Client: The target is a DUF2442 domain-containing protein from Bacteroidota: MKNIIPYLKSATALPGYNLLVEFEDGIKGMIDLSAWKGKGVFQYWNDENNFKHFTITSDKKIEWNEDIDMDPDAFYLKLIGKTFEEYAGNKQLLRYSD

The starting nanobody, numbered sequentially, is: EVQLLESGGGLVQPGGSLRLSCAASGRLSGISIMAWFRQAPGKERELVSEILLPDNIYYADSVKGRFTISRDNSKNTLYLQMNSLKPEDTAVYYCNAVKRIGRDYYRYWGQGTLVTVSS

Structure prediction before any mutation:
């Protein structure tokens, strides 16, 4: 069995700086991002329309602008209640620098 | 490439406190998972704490209630506040970041910072 976090399938902005996310394995849930609003680059979200307009990139990240992106792997792990180490473990880790 | 540099280690008496810092440099896009590990002499490296989101934090049972992990998103800096230190906390502490590219995970380590708790 692969211990690779599934790709993000879809994301929908909800009121209060929440995202409803769904992963390719069917895991679905709500992620509250309100704690980020107004801090540094996230001042961009002070206009809620900016929060609502994002893309899912070809490498399956969520991107609002060139300064703001998020890796949905953290969302998946939160939804399933696992640490990265528990889910992926050292068996899944490849060390390629450069 | 991501480079991590730990600081803040040192010699401290039992019951004392230290604050470790991990400065991340280079391209951090795609890094969502950061952690502190430690390795005591003669032992395997073990996970101390992992942070995914500000409200999604793991602590090993041996440090829960005494250590606090945090991440400053504006400075790309990871912290570990260590209180009520015990001799068994003596170890080299390593900052860790995981970056995903496609279906591969890349793990980056700092060089480590030594914490010695000795009476």
């Amino acid at each position: 069995m692969k211990n690779i976090i599934p790709y993000l399938k879809s994301a929908t902005a909800l009121p209060g700086y929440n995202l409803l996310v769904e992963f390719e394995d069917g895991i679905k849930g709500m992620i509250d991002l309100s704690a980020w609003k107004g801090k540094g680059v996230f001042q961009y979200w002070n206009d809620e329309n900016n929060f609502k307009h994002f893309t899912i990139t070809s490498d399956k990240k969520i991107e609002w602008n060139e300064d703001i992106d998020m890796d949905p792997d953290a969302f998946y792990l939160k939804l399933i209640g696992k640490t990265f180490e528990e889910y992926a473990g050292n068996k899944q880790l490849l060390r390629y620098s450069d | 490439e991501v480079q991590l540099l730990e600081s803040g280690g040192g010699l401290v008496q039992p019951g004392g406190s230290l604050r470790l810092s991990c400065a991340a440099s280079g391209r951090l896009s795609g890094i969502s998972i950061m952690a502190w590990f430690r390795q005591a002499p003669g032992k395997e490296r073990e996970l101390v704490s992992e942070i995914l989101l500000p409200d999604n934090i793991y602590y090993a049972d041996s440090v829960k209630g005494r250590f606090t992990i945090s991440r400053d998103n504006s400075k790309n800096t990871l912290y570990l506040q260590m209180n009520s230190l015990k001799p068994e906390d003596t170890a080299v502490y390593y900052c860790n970041a995981v970056k995903r590219i496609g279906r591969d995970y890349y793990r980056y380590w700092g060089q480590g910072t030594l914490v010695t708790v000795s009476s």

Consultant: All structures and binding outcomes here are computed predictions, not measurements.

Client: Imagine the first trial changes only N96Q in the binder's CDR3. How would affinity compare?

Consultant: Predicted affinity is roughly unchanged. Asn96 only grazes the target's Glu85, and the longer Gln does likewise. The binder's Glu50 no longer sits close to that like charge, but this brings no evident benefit. The starting design remains the parent, the best so far, on which each edit is made.

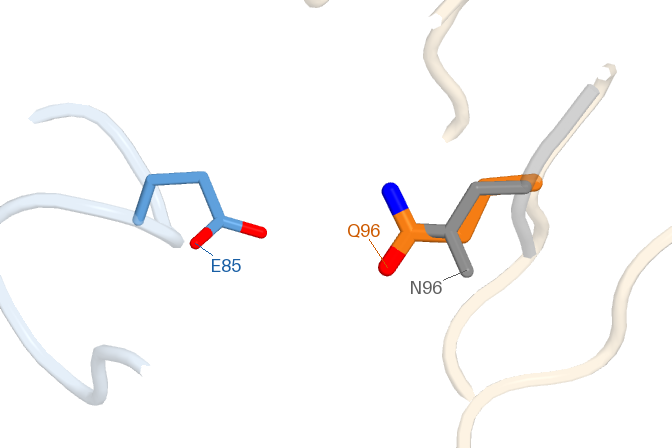
N96Q beside the target's Glu85, with the old side chain gray, the new one orange and target residues blue. Dashes in these pictures mark polar contacts in a single prediction; only those that persist from model to model count as bonds in the text.

Client: Does L52I, in CDR2, outperform the parent?

Consultant: No, it is predicted to be on par. Leu52 rests against the target's Leu77, and Ile keeps that contact while reaching Ala74. Either hydrophobic shape seems to fit, and Leu stays.

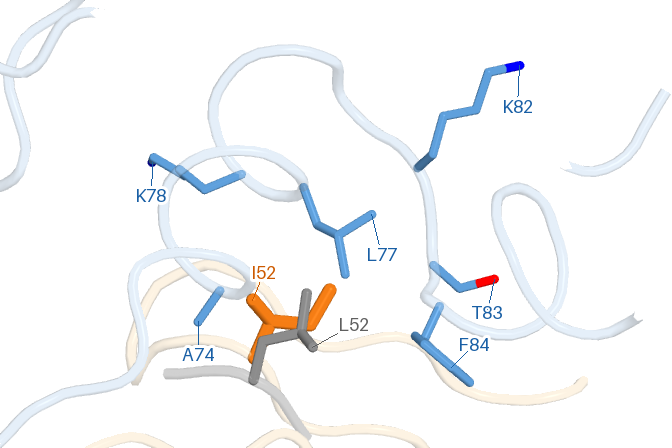
L52I among target residues including Ala74, Leu77 and Phe84.

Client: Will R103K, in CDR3, let the binder engage more strongly?

Consultant: About as strongly, by prediction. Arg and Lys both lie against the target's Tyr7, so a long, positive side chain of either kind appears adequate. The parent is unchanged.

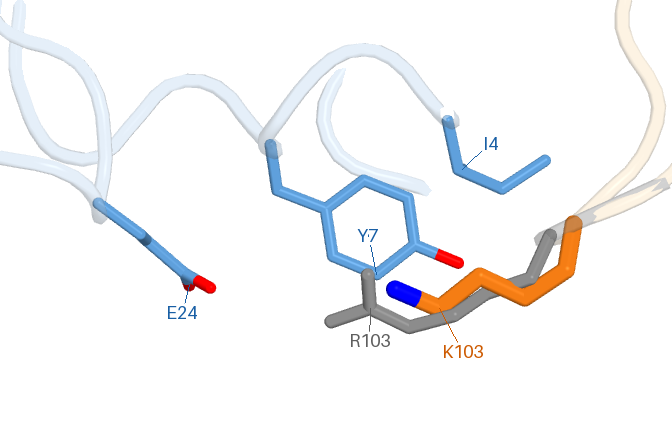
R103K with the target's Ile4, Tyr7 and Glu24.

Client: Does the Y106N variant hold on more tightly?

Consultant: Seemingly yes, the model favors it. Neither Tyr nor Asn at this CDR3 position makes a steady contact with the target, so the contacts don't explain the gain. Y106N is carried forward into the new parent.

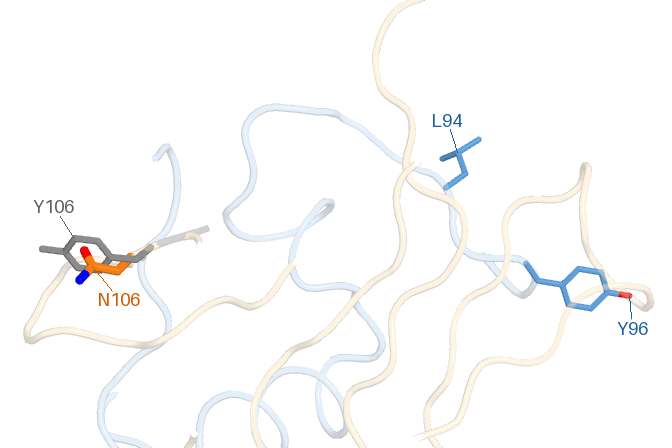
Y106N with the target's Leu94 and Tyr96.

Client: Does N56G, in CDR2, compromise binding?

Consultant: No, it matches the parent in the predictions. Gly gives up Asn56's contact with the target's Lys78, and the binder's Leu53 leaves Phe75 and Lys78. Meanwhile, the binder's Pro54 meets the target's Ile31 and Leu33, and its Ser32 hydrogen bonds to the Asp71 backbone. These changes may offset each other. Asn stays.

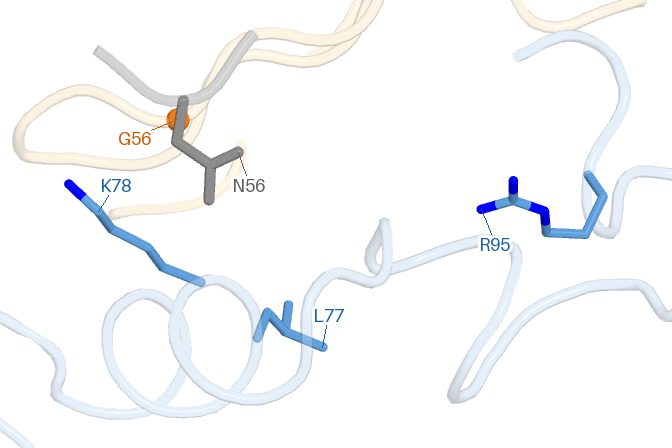
N56G with the target's Leu77, Lys78 and Arg95.

Client: How would affinity compare with L28M in CDR1?

Consultant: It is expected to be comparable. Leu28 only brushes the target's Asp69, and Met finds no lasting partner, so there is apparently little to lose. The edit is set aside.

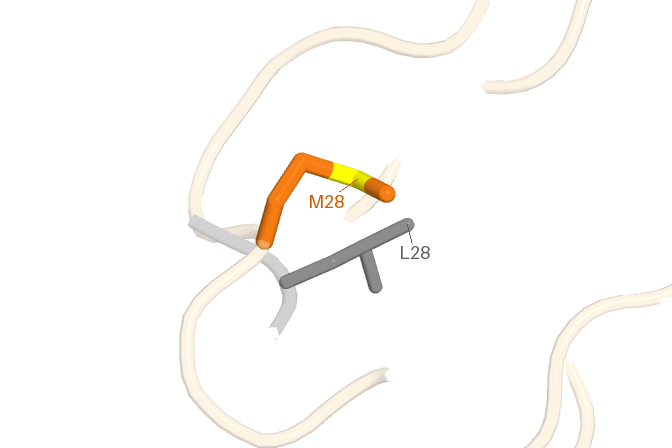
L28M, with no target residue near enough to draw.

Client: Is it fair to say R100I, in CDR3, beats the parent?

Consultant: No, it is predicted to fall far short. Arg100 forms a salt bridge with the target's Asp73, hydrogen bonds to the Ile5 backbone and lies against Tyr7. Ile merely touches Asp73, offering neither charge nor a side-chain hydrogen bond donor. The pose shifts, and the binder's Gly102 and Tyr105 lose their hydrogen bonds to Tyr7 and Ile5. Arg100 appears to anchor the loop, and it stays.

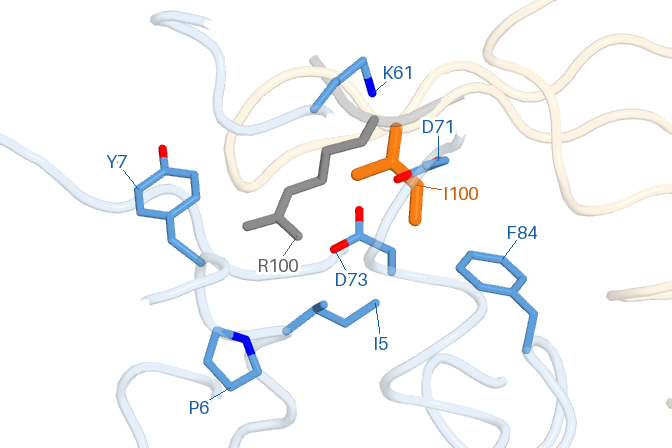
R100I among target residues including Ile5, Tyr7 and Asp73.

Client: Will L28R strengthen the engagement?

Consultant: No, modelled binding is about the same. Although the target's acidic Asp69 is near the original Leu, Arg forms no steady contact. A nearby opposite charge does not guarantee a salt bridge. The parent keeps Leu28.

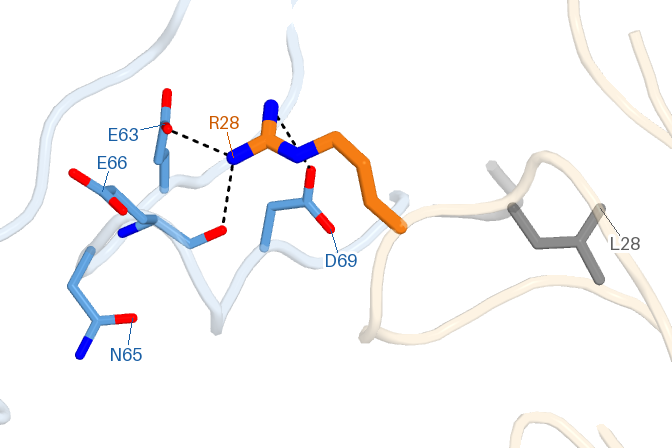
L28R with the target's Glu63, Asn65, Glu66 and Asp69, the old binder laid onto the new pose.

Client: Does E50K, in CDR2, give a tighter hold?

Consultant: Seemingly not; the predicted grip loosens greatly. Glu50 sits against the target's Thr83 and Phe84 and accepts a hydrogen bond from the Phe84 backbone. Lys might seem a better neighbor for the target's Glu85, but its side chain cannot accept that bond, which may matter more than charge. The variant has no reliable modelled pose, so that explanation is tentative. Glu stays.

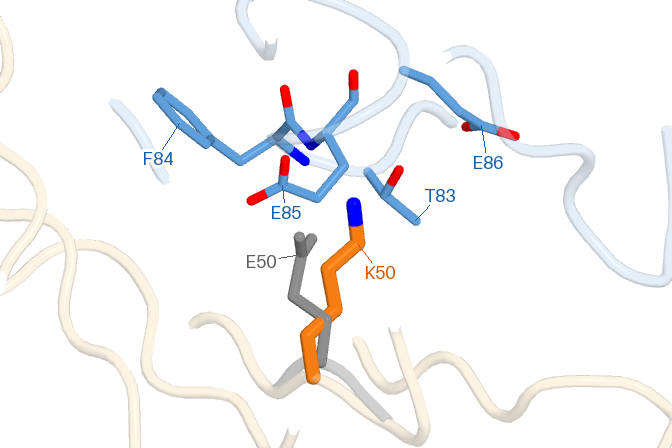
E50K laid onto the parent's pose, with the target's Thr83, Phe84, Glu85 and Glu86.

Client: Does R100Y compromise binding?

Consultant: Yes, severely, according to the model. Tyr contacts the target's Asp71, Asp73 and Phe84, but Arg's salt bridge and its bond to the Ile5 backbone are gone. As with Ile, the pose moves and the binder's Gly102 and Tyr105 lose their hydrogen bonds. Bulk seems no substitute for Arg's charge and reach, so the parent stands.

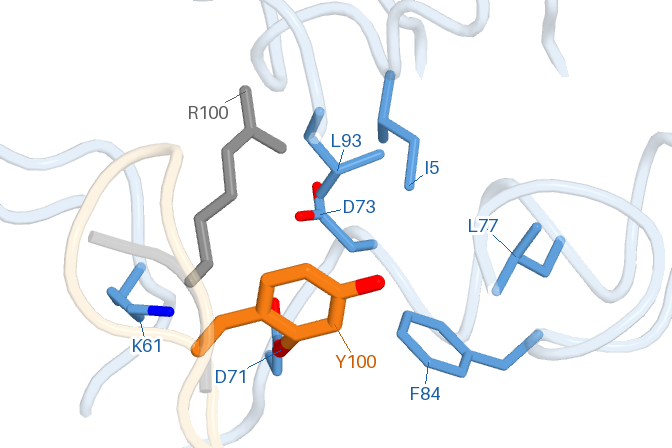
R100Y among target residues including Ile5, Asp71, Asp73 and Phe84.

Client: Suppose the only difference is I31S, in CDR1. What happens to affinity?

Consultant: Predicted affinity is much higher. Ile31 leans on the target's Trp36 and Met70. Ser keeps the Met70 contact and adds a hydrogen bond to the Asp71 backbone. The binder's Ser29 also gains contacts with Met70 and the Asp71 backbone, while its Gly30 backbone bonds to Trp36. A small polar residue probably lets the loop settle closer. I31S joins the parent.

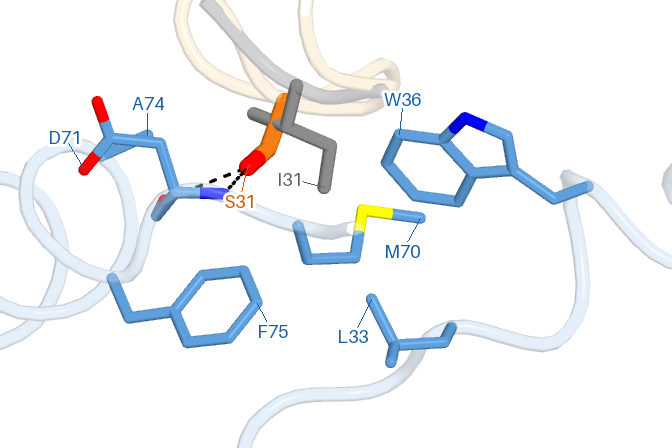
I31S among target residues including Trp36, Met70 and Asp71.

Client: Does N56F outperform this parent?

Consultant: Yes, it is predicted to bind better. Asn56 touches only the target's Lys78, whereas the Phe ring spreads across Leu77, Lys78, Gly81 and Lys82. Lysine's long carbon chain makes a good surface for a ring. Since Gly was tolerated earlier, Asn probably contributed little, and Phe seems to use surface that was left free. N56F is carried forward.

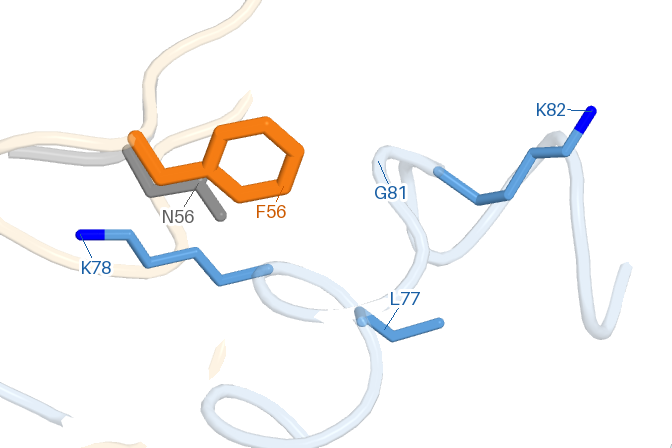
N56F with the target's Leu77, Lys78, Gly81 and Lys82.

Client: Will G30A, in CDR1, make the binder engage more strongly?

Consultant: About as strongly, the model suggests. Ala keeps Gly30's backbone hydrogen bond with the target's Asp69 and nestles against Trp36, Phe42 and Met70. However, the hydrogen bond to Trp36 disappears, as does the contact between the binder's framework Asn73 and that ring. It looks like an even trade, and Gly stays.

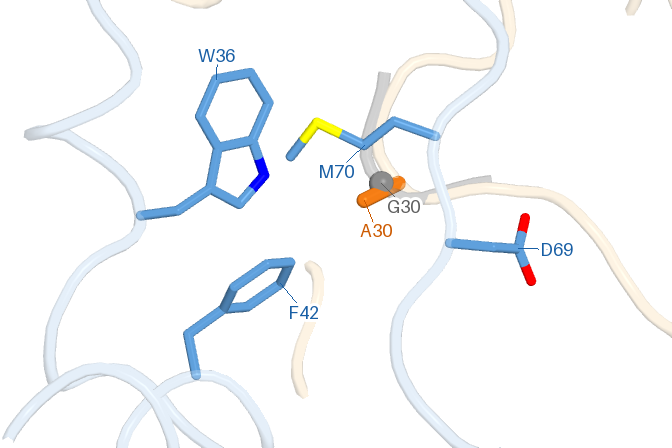
G30A with the target's Trp36, Phe42, Asp69 and Met70.

Client: Does the L53S variant, in CDR2, grip more tightly?

Consultant: Seemingly not; its predicted hold weakens. Leu53 packs against Ala74, Phe75 and Lys78 on a target helix. Ser only skims Trp36 and Lys78, and the binder's Phe56 loses touch with Leu77. This patch appears to need hydrophobic bulk, so Leu is retained.

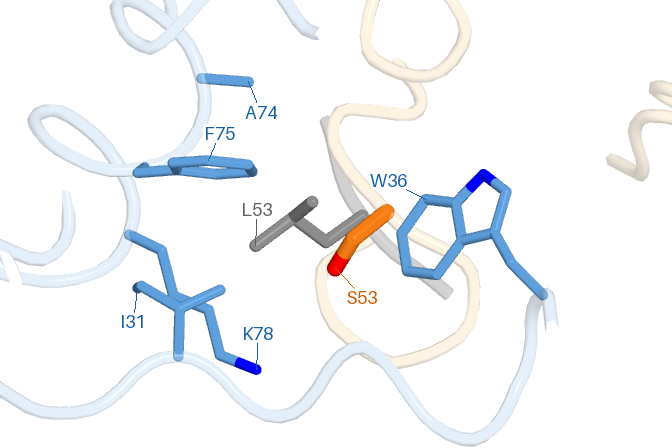
L53S among target residues including Trp36, Ala74, Phe75 and Lys78.

Client: Does Y105T, in CDR3, cost any binding?

Consultant: No, the prediction matches the parent. Tyr105 hydrogen bonds to the target's Ile5 backbone and contacts Ile5, Phe84 and Ala88. Thr keeps Phe84 and instead bonds with Met1 and Asn3 at the target's N terminus. The binder's Arg100 also trades its Ile5 backbone bond for one to Asp59. The new contacts may compensate for the old, and Tyr stays.

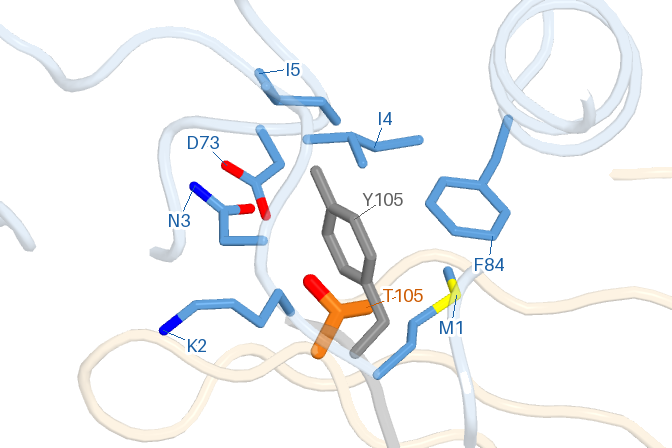
Y105T among target residues including Met1, Asn3, Ile5 and Phe84.

Client: And how would affinity compare with Y105H?

Consultant: It is computed to be similar. His still lies against the target's Ile5 and Phe84, but drops Ala88 and hydrogen bonds to Asp73 instead of the Ile5 backbone. All three residues tried here touch Phe84 and find a polar partner, which may explain the tolerance. The parent is unchanged.

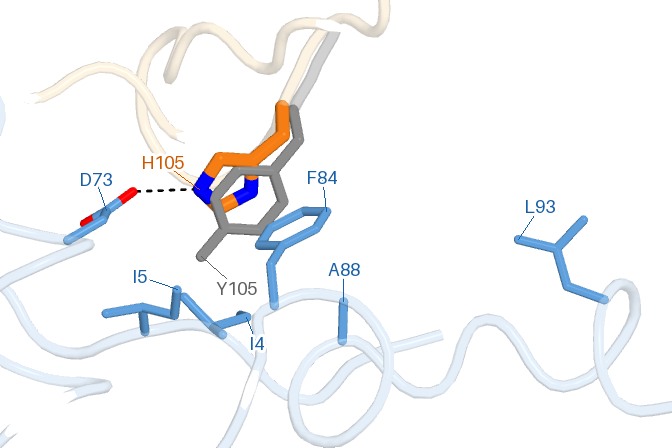
Y105H among target residues including Ile5, Asp73, Phe84 and Ala88.

Client: Which design comes out best overall?

Consultant: The one carrying Y106N, I31S and N56F. It is predicted to bind far better than the start, with a confidently modelled interface.

Its sequence is: EVQLLESGGGLVQPGGSLRLSCAASGRLSGSSIMAWFRQAPGKERELVSEILLPDFIYYADSVKGRFTISRDNSKNTLYLQMNSLKPEDTAVYYCNAVKRIGRDYNRYWGQGTLVTVSS

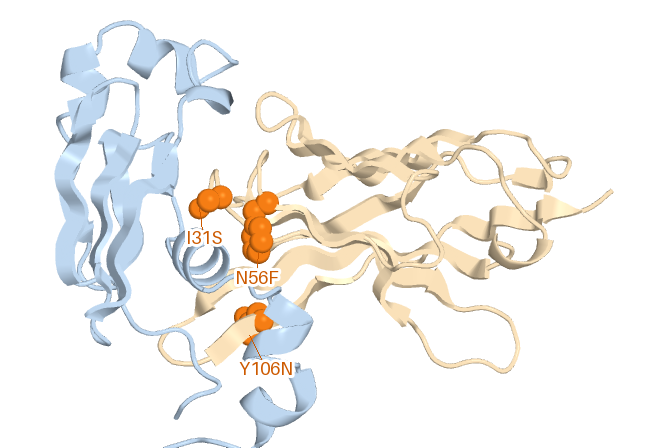
The final complex, with the target pale blue, the binder pale orange and side chains that differ from the start as orange spheres.

Client: So what does this target want from a binder?

Consultant: The predictions favor two polar anchors on the binder: Arg100, pairing with the target's Asp73 and the Ile5 backbone, and Glu50, accepting hydrogen bonds from the backbone of Phe84 and Glu85. In CDR1, they favor a small polar Ser31, with the loop bonding to the target's Trp36, Asp69 and Asp71. In CDR2, they favor hydrophobic Leu53 and aromatic Phe56 over the target's surface from Ala74 to Lys82. Asn is also preferred to Tyr at binder position 106, for no clear reason.

Binder positions 28, 30, 52, 96, 103 and 105 tolerate the replacements tried, without predicted gain. The predictions argue against swapping Arg100 for an uncharged, bulky residue, reversing the charge of Glu50 just because an acid is nearby, or shrinking Leu53 to a small polar side chain.